Mutating a helical minibinder against ComFB

Let us begin with an arginine. It lay on a helix of our target, the competence protein ComFB from Gammaproteobacteria, and although we think of arginine as a charge, here it also offered a surface for the binder's nonpolar side chains. Every structure and binding outcome that follows came from computation, and none was measured.

The target sequence was: MDSITNYYEKMVLDCIRRALAGTKAAHDDDYIADVACVALNRLPARYVRHIVDTRFFESESDYKTNAESVELAVNHALDYIKQRADESPDGTAHAKPGAGSK

The 63-residue minibinder started as: SNGVDYDALYEFYLDLVQELKHQIFVREKKKTKTKTIEAEIVANRAELAGAKIMLMYAYRNRQ

Predicted structure:
């Protein structure tokens, strides 16, 4: 497939799903997408044509550096979306873990 | 017949490579590495090497 892929996108989605595992938010695609956008906007705009080569040749050291950056960006995004939901007139326009009231 | 879905195989091994890298990353971050944790890292590295071979195999066989 001849496509342009953001290097971080898959890592961000995986990180979000791990963070939300076992909660109702894990099945809320809109919430996941919102968190992913915030996280990706805090990461470098890194695009590749042949992600398979990256996955094959990336060193453990490079993976570690990128994984740490992704974790920080995702944690920030989760906090940001949580704060935004608390400020919303709807209060729960996007799913929040454990939110049963306002 | 030739029922192998190489696109599905490619996607499976693309995901598995990343999952194994993550498992190594998590285990390598532990401050105290027991004999069990070190054995798991060795096993993960062997699995990763095998998964990379299968990834390239699937990639080369998809159209």
């Amino acid at each position: 497939m001849d496509s342009i892929t953001n290097y971080y996108e898959k890592m961000v989605l995986d990180c979000i799903r791990r963070a939300l595992a076992g909660t109702k938010a894990a099945h809320d695609d809109d919430y996941i997408a919102d968190v992913a956008c915030v996280a990706l906007n805090r990461l470098p705009a890194r695009y590749v044509r042949h992600i398979v080569d990256t996955r094959f040749f990336e060193s453990e050291s490079d993976y570690k550096t990128n994984a740490e950056s992704v974790e920080l960006a995702v944690n920030h995004a989760l906090d940001y979306i949580k704060q935004r939901a608390d400020e919303s007139p709807d209060g729960t326009a996007h799913a929040k873990p454990g939110a049963g009231s306002k | 017949s030739n029922g192998v879905d190489y696109d599905a195989l490619y996607e499976f091994y693309l995901d598995l490579v990343q999952e194994l890298k993550h498992q190594i990353f998590v285990r390598e971050k532990k401050k105290t590495k027991t004999k069990t944790i070190e054995a798991e890292i060795v096993a993960n590295r062997a699995e990763l090497a095998g998964a990379k071979i299968m990834l390239m195999y699937a990639y080369r066989n998809r159209q």

That arginine was target Arg55. The binder's first helix ran across it and also reached target Lys10, Arg18, Tyr63 and Glu71, while its second helix met target Val52, Phe56 and Glu60. Each variant was made from the best design so far, which we will call the baseline.

1. L55P ranked far worse than the starting design. Binder Leu55, in the second helix, had rested against target Val52, and with proline there the complex could not be modelled reliably. Proline lacks both leucine's reach and the backbone hydrogen a helix needs, so the mutation may have harmed the contact and the helix together.

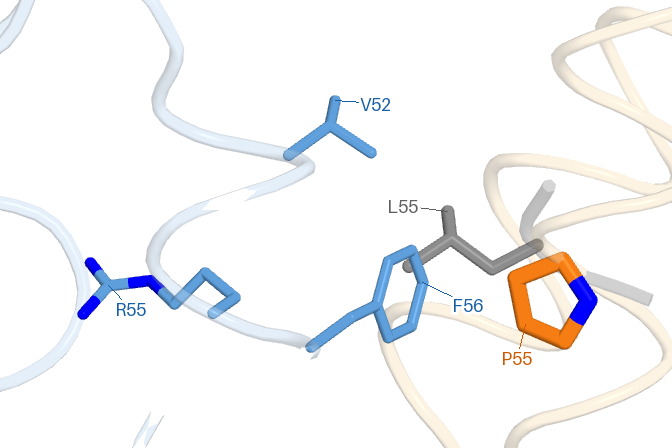
L55P, with the old side chain in gray, the new one in orange, and target Val52, Arg55 and Phe56 in blue. Each close-up shows one of several predicted models, with close polar atoms joined by dashes; the text counts only contacts that most of the models share.

2. With H22E, predicted affinity fell sharply. Binder His22, in the first helix, had lain against target Arg18 and hydrogen-bonded to it. You might expect glutamate to suit an arginine, but no dependable binding geometry emerged. Perhaps a flat ring against Arg18 mattered more than an opposite charge.

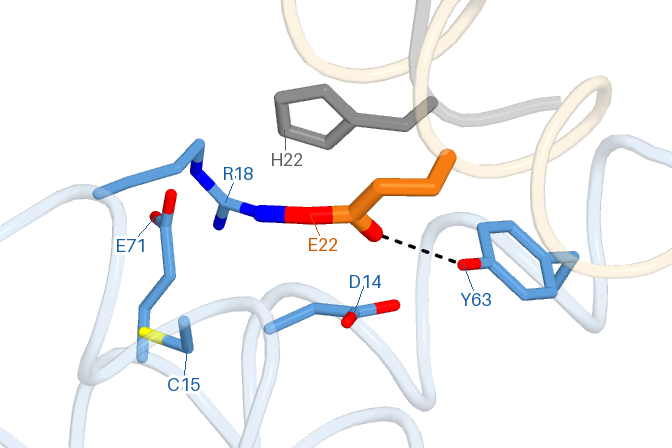
H22E, with target Asp14, Arg18, Tyr63 and Glu71.

3. K52V/L55Q/R62G came out far behind in the prediction. In the binder's second helix, Lys52 had touched target Phe56 and hydrogen-bonded to its backbone, Leu55 had covered target Val52, and Arg62 had lacked a consistent partner. The variant's placement was uncertain, and the loss could not be assigned to any one mutation.

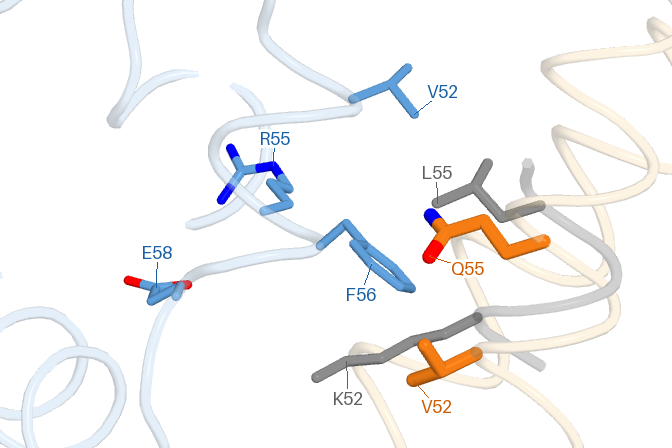
K52V and L55Q, with target Val52, Arg55, Phe56 and Glu58.

4. K21N was predicted to bind better and became the baseline. In the first helix, binder Lys21 had formed a salt bridge with target Glu58, hydrogen-bonded to the backbone of Arg55 and leaned on Tyr63. Asparagine kept only the Tyr63 contact, while binder Lys52 gained a hydrogen bond to the backbone of target Glu58. The shorter, neutral side chain may have let Lys52 settle in, outweighing the lost salt bridge.

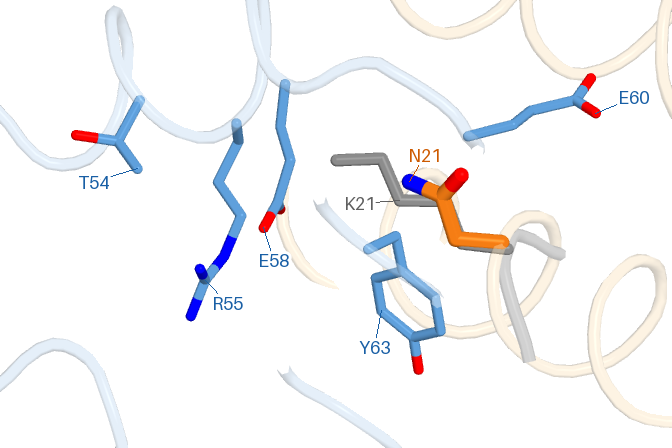
K21N, with target Arg55, Glu58 and Tyr63.

5. H22R/L55D/Y59R ranked far worse than the new baseline, and no trustworthy complex emerged. The mutations put a positive charge where binder His22 had met target Arg18, and charged groups where binder Leu55 and Tyr59 had covered target Val52. Repulsion and the cost of burying charge were both plausible, but this variant could not separate them.

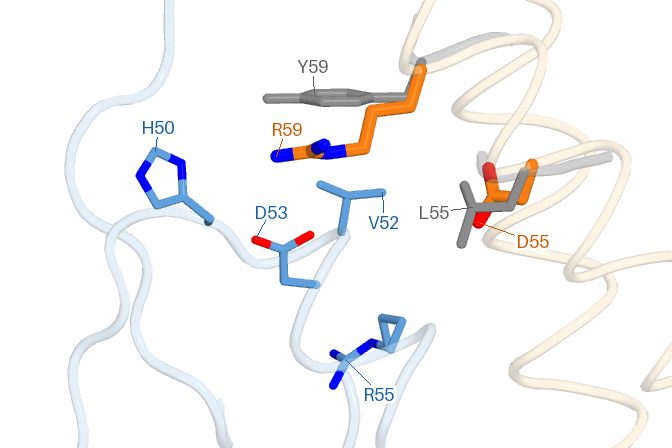
Y59R and L55D, laid onto the earlier design's pose, with target His50, Val52, Asp53 and Arg55.

6. Q18N lowered predicted affinity. In the baseline, Gln18 of the binder's first helix lay along target Arg55 and hydrogen-bonded to it, and asparagine did the same with a side chain one carbon shorter. The contacts therefore did not explain the decline, although asparagine's weaker preference for helices may have contributed.

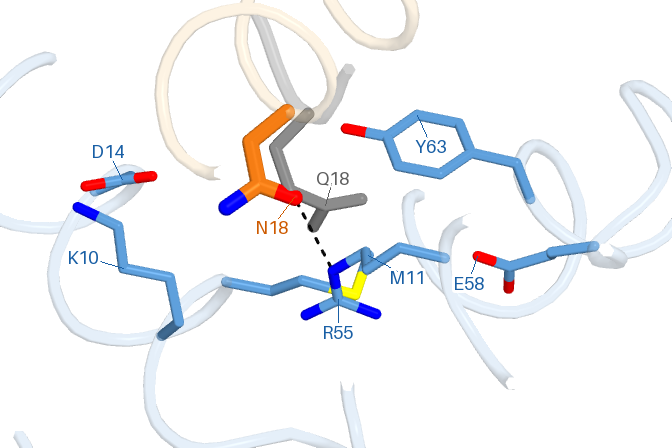
Q18N, with target Lys10, Met11, Asp14 and Arg55.

7. Q18W was predicted to be severely damaging. Tryptophan stayed against target Arg55, spread onto Lys10, Met11 and Tyr63, and hydrogen-bonded to Asp14 in place of Arg55. Binder Leu14 also gained contact with target Val52 and a backbone hydrogen bond to Arg55, but binder Asp15 lost its salt bridge to target Lys10. The bulky ring probably forced a rearrangement that cost more than the added contacts returned.

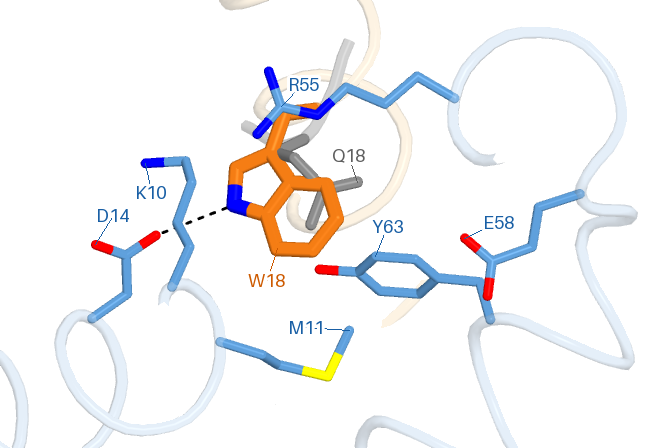
Q18W, with target Lys10, Met11, Asp14, Arg55 and Tyr63.

8. Y10P fell far behind the baseline in the prediction. Binder Tyr10, early in the first helix, had touched target Val52, whereas proline found no lasting partner. Binder Leu14 picked up target Ile51, and binder Val17 left target Arg55. These shifts suggested that proline had disturbed the helix beyond its own position.

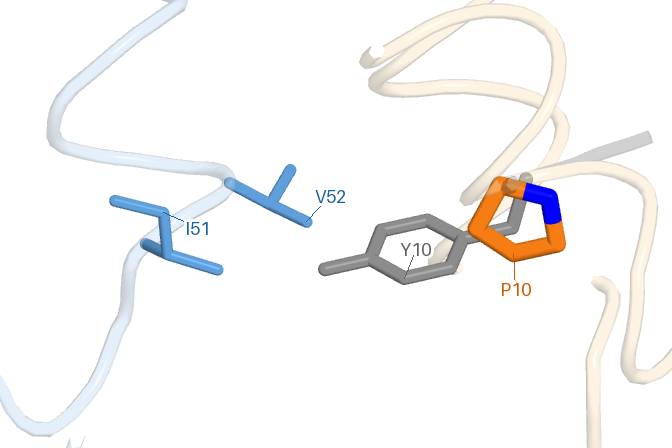
Y10P, with target Ile51 and Val52.

9. H22W was predicted to be tolerated, ranking about level with the baseline, so His22 stayed. Tryptophan still lay against target Arg18 but made no hydrogen bond, and binder Arg45 lost its close packing with target Glu60. Taken with the glutamate result, this suggested that a ring against Arg18 counted for more than that particular hydrogen bond.

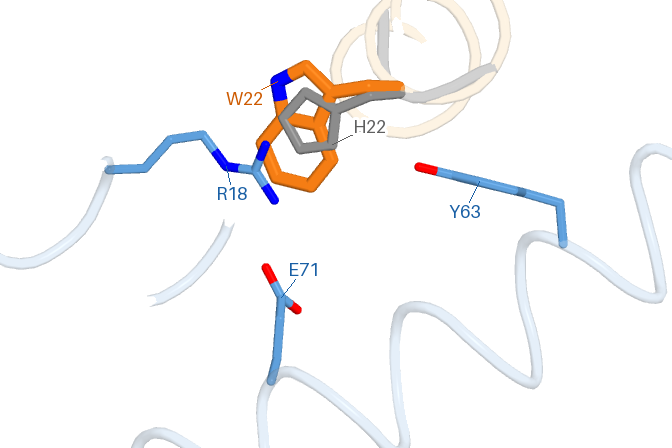
H22W, with target Arg18, Tyr63 and Glu71.

10. R45Y was predicted to bind much worse. Binder Arg45, in the second helix, had lain against target Glu60 and formed a salt bridge with it, and tyrosine kept the contact without the charge. Binder Lys52 also lost its bond to the backbone of target Glu58, and binder Val17 left target Arg55. Binder Glu28 no longer sat near the like charge of Glu60, but that relief apparently could not offset the losses.

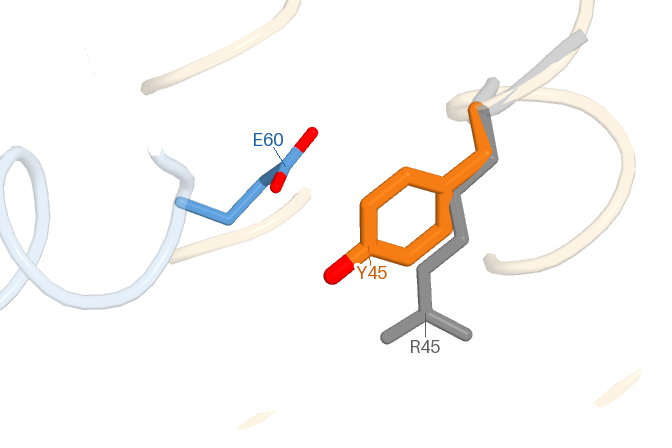
R45Y, with target Glu60.

11. For R45P/K52R/L55V, predicted affinity dropped steeply, and the binder could not be placed with confidence. The original side chains had tied its second helix to target Glu60, Phe56, Glu58 and Val52. Proline could have bent that helix, arginine could have fitted the target backbone poorly, and valine could have fallen short, but their effects were not isolated.

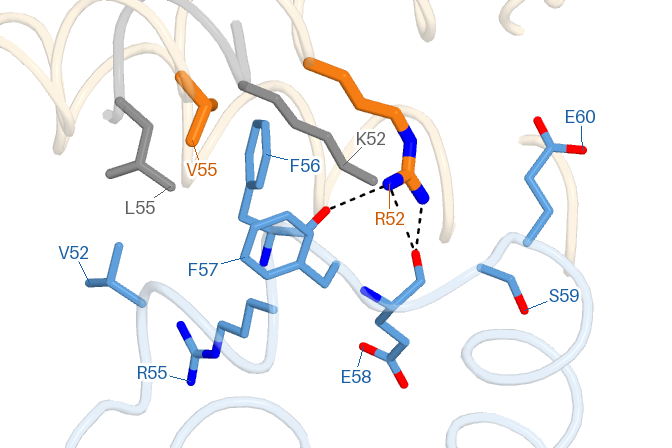
K52R and L55V, with target Val52, Phe56, Glu58 and Glu60.

12. L55F ranked far worse. Phenylalanine is nonpolar and compatible with a helix, yet putting it where binder Leu55 had met target Val52 left no reliable complex. Hydrophobicity alone seemed insufficient here, and a larger, rigid ring may not have fitted the space that leucine occupied.

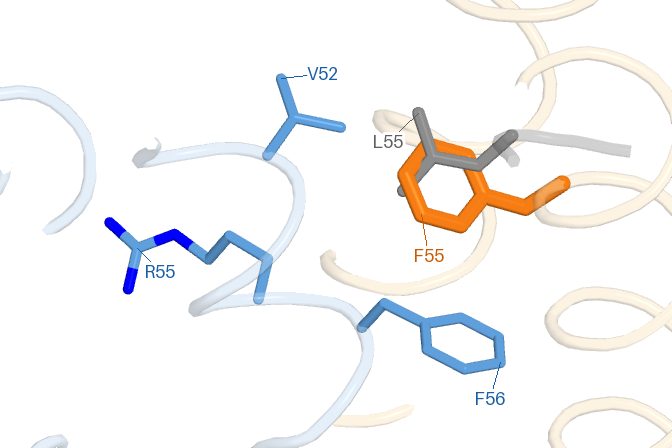
L55F, with target Val52, Arg55 and Phe56.

13. N21Y brought a large fall in predicted affinity. Binder Asn21 had touched only target Tyr63, and tyrosine added contact with Glu60 and a hydrogen bond to the backbone of Glu58. Meanwhile binder Gln18 reached target Lys10, and binder Val17 came away from target Arg55. As with the original lysine, a long side chain may have crowded this part of the site.

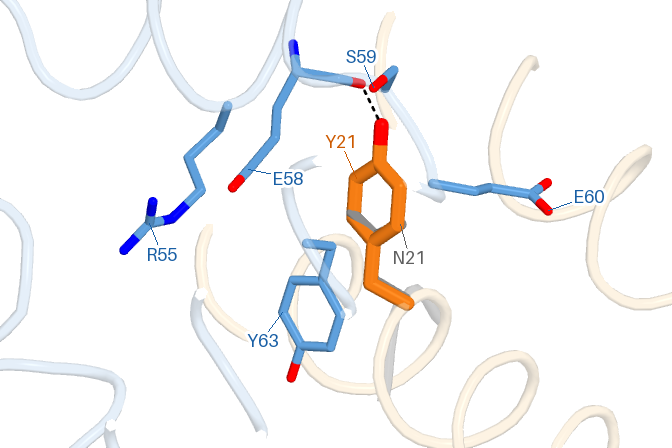
N21Y, with target Arg55, Glu58, Glu60 and Tyr63.

14. N21D came out behind in the prediction. Aspartate, nearly the same shape as asparagine, kept the contact with target Tyr63 but brought a negative charge close to target Glu58. Repulsion was the likely cost, even though binder Leu14 gained target Ile51 and binder His22 now touched and hydrogen-bonded to Tyr63.

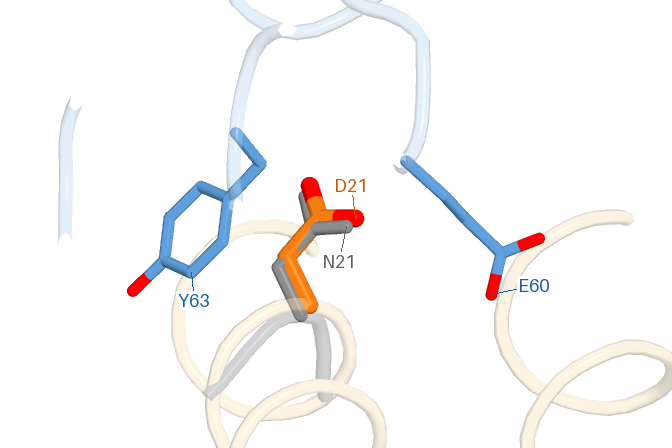
N21D, with target Glu60 and Tyr63.

15. K52V, now on its own, was predicted to be highly damaging and gave no well-defined binding mode. Binder Lys52 had lain against target Phe56 while hydrogen-bonding to the backbones of Phe56 and Glu58. Valine has neither the length nor the amino group for that job, which probably explained the loss.

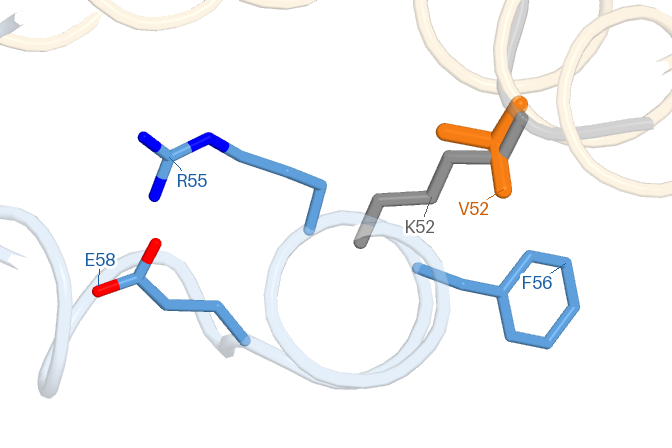
K52V, laid onto the earlier design's pose, with target Arg55, Phe56 and Glu58.

16. R45M ranked worse. Methionine only grazed target Glu60, where binder Arg45 had made a salt bridge, and binder Val17 lost target Arg55. Both neutral replacements thus pointed to the value of the charge, with flexible methionine perhaps easier to accommodate than tyrosine.

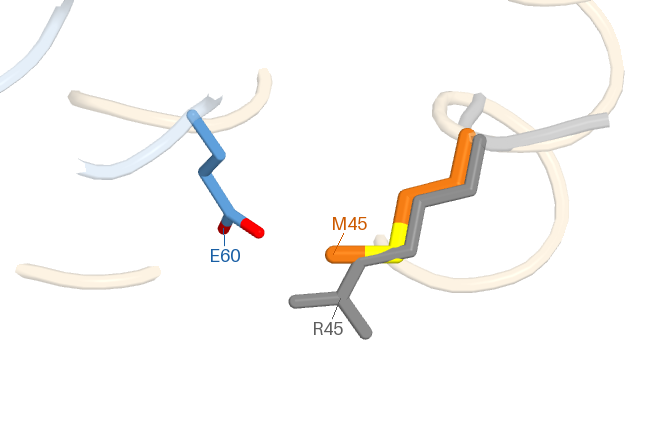
R45M, with target Glu60.

17. With Q18L, predicted affinity rose, and the mutation joined K21N in the baseline. Leucine gave up glutamine's hydrogen bond to target Arg55 but stayed against that residue and reached Lys10 and Met11, while binder Leu14 gained target Ile51. Methionine and the carbon chains of lysine and arginine can form a nonpolar patch. Leucine apparently filled it without breaking the neighbouring salt bridge, as tryptophan had done.

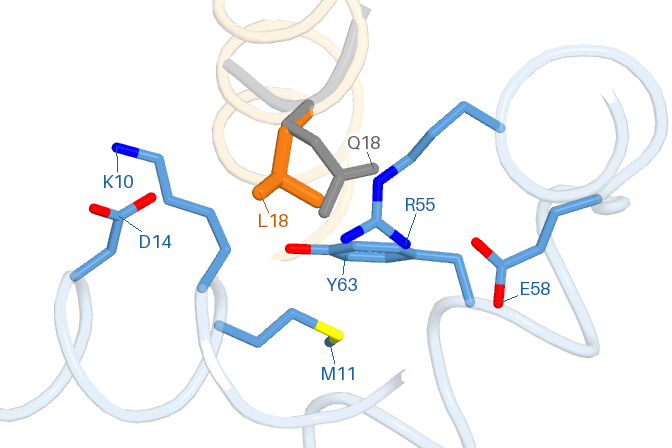
Q18L, with target Lys10, Met11 and Arg55.

18. Y10I/E28A/N44L came out ahead in the prediction, and all three mutations were carried forward. Binder Ile10 only brushed target Val52, where tyrosine had rested, but binder Leu14 now reached Val52 as binder Val17 left target Arg55. Ala28, in the binder's first helix, removed a negative charge near target Glu60, and position 44 in the second helix had no regular target contact before or after. Relief of repulsion was a reasonable guess, but no single mutation could be credited.

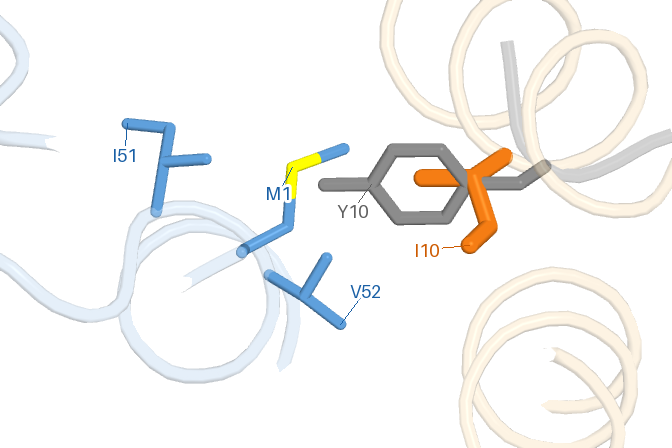
Y10I, with target Met1, Ile51 and Val52.

19. L18Y/F25M/L55I was predicted to bind far worse. Binder Tyr18 extended beyond target Lys10 and Arg55 to Met11, Asp14 and Tyr63, hydrogen-bonding to Asp14. In the first helix, binder Met25 kept phenylalanine's contacts with target Tyr63, Lys64 and Ala67 but lost Glu68 and Glu71, while binder Ile55 moved from target Val52 to Phe56. Despite some gains elsewhere, binder Asp15, His22 and Lys52 lost their polar links to target Lys10, Arg18 and Glu58, respectively. The broken Asp15 salt bridge recalled Q18W, though any of the mutations could have contributed.

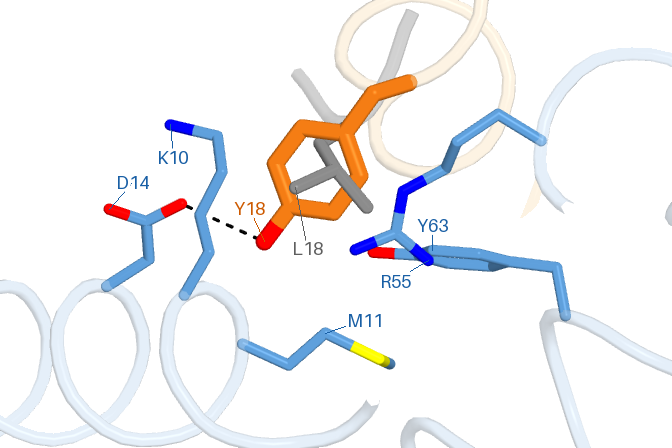
L18Y, with target Lys10, Met11, Asp14, Arg55 and Tyr63.

The best design overall was variant 18, carrying Y10I/Q18L/K21N/E28A/N44L. It ranked far better than the start, and its interface was predicted with confidence.

Its sequence was: SNGVDYDALIEFYLDLVLELNHQIFVRAKKKTKTKTIEAEIVALRAELAGAKIMLMYAYRNRQ

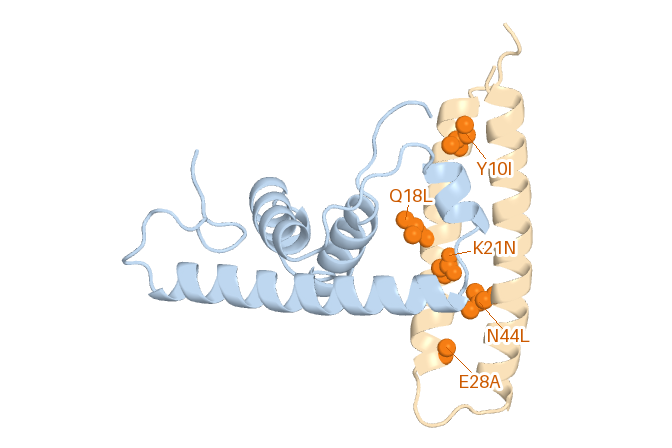
The whole final complex, with the target in pale blue, the binder in pale orange and the side chains that differ from the start as orange spheres.

So what did this target want from a binder? Along the binder's first helix, the predictions favored a medium-sized nonpolar residue at 18 against target Lys10 and Arg55, a small neutral one at 21 beside Tyr63, and a ring at 22 against Arg18. The best design also set binder Leu14 against target Ile51, Val52 and Arg55, laid binder Phe25 along the helix bearing Tyr63, and paired binder Asp15 and Lys29 with target Lys10 and Glu71, although none of those positions was varied alone.

Along the second helix, the predictions favored a positive charge at 45 for target Glu60, a lysine at 52 for the backbones of target Phe56 and Glu58, and a leucine at 55 against target Val52, with binder Met56 and Tyr59 covering the same nonpolar region. They disfavored proline in either helix, acidic residues at binder positions 21 and 22, and large aromatic rings at 18, 21, 45 and 55. Across these predictions, a side chain of fitting size and charge did better than one that simply touched more of the target.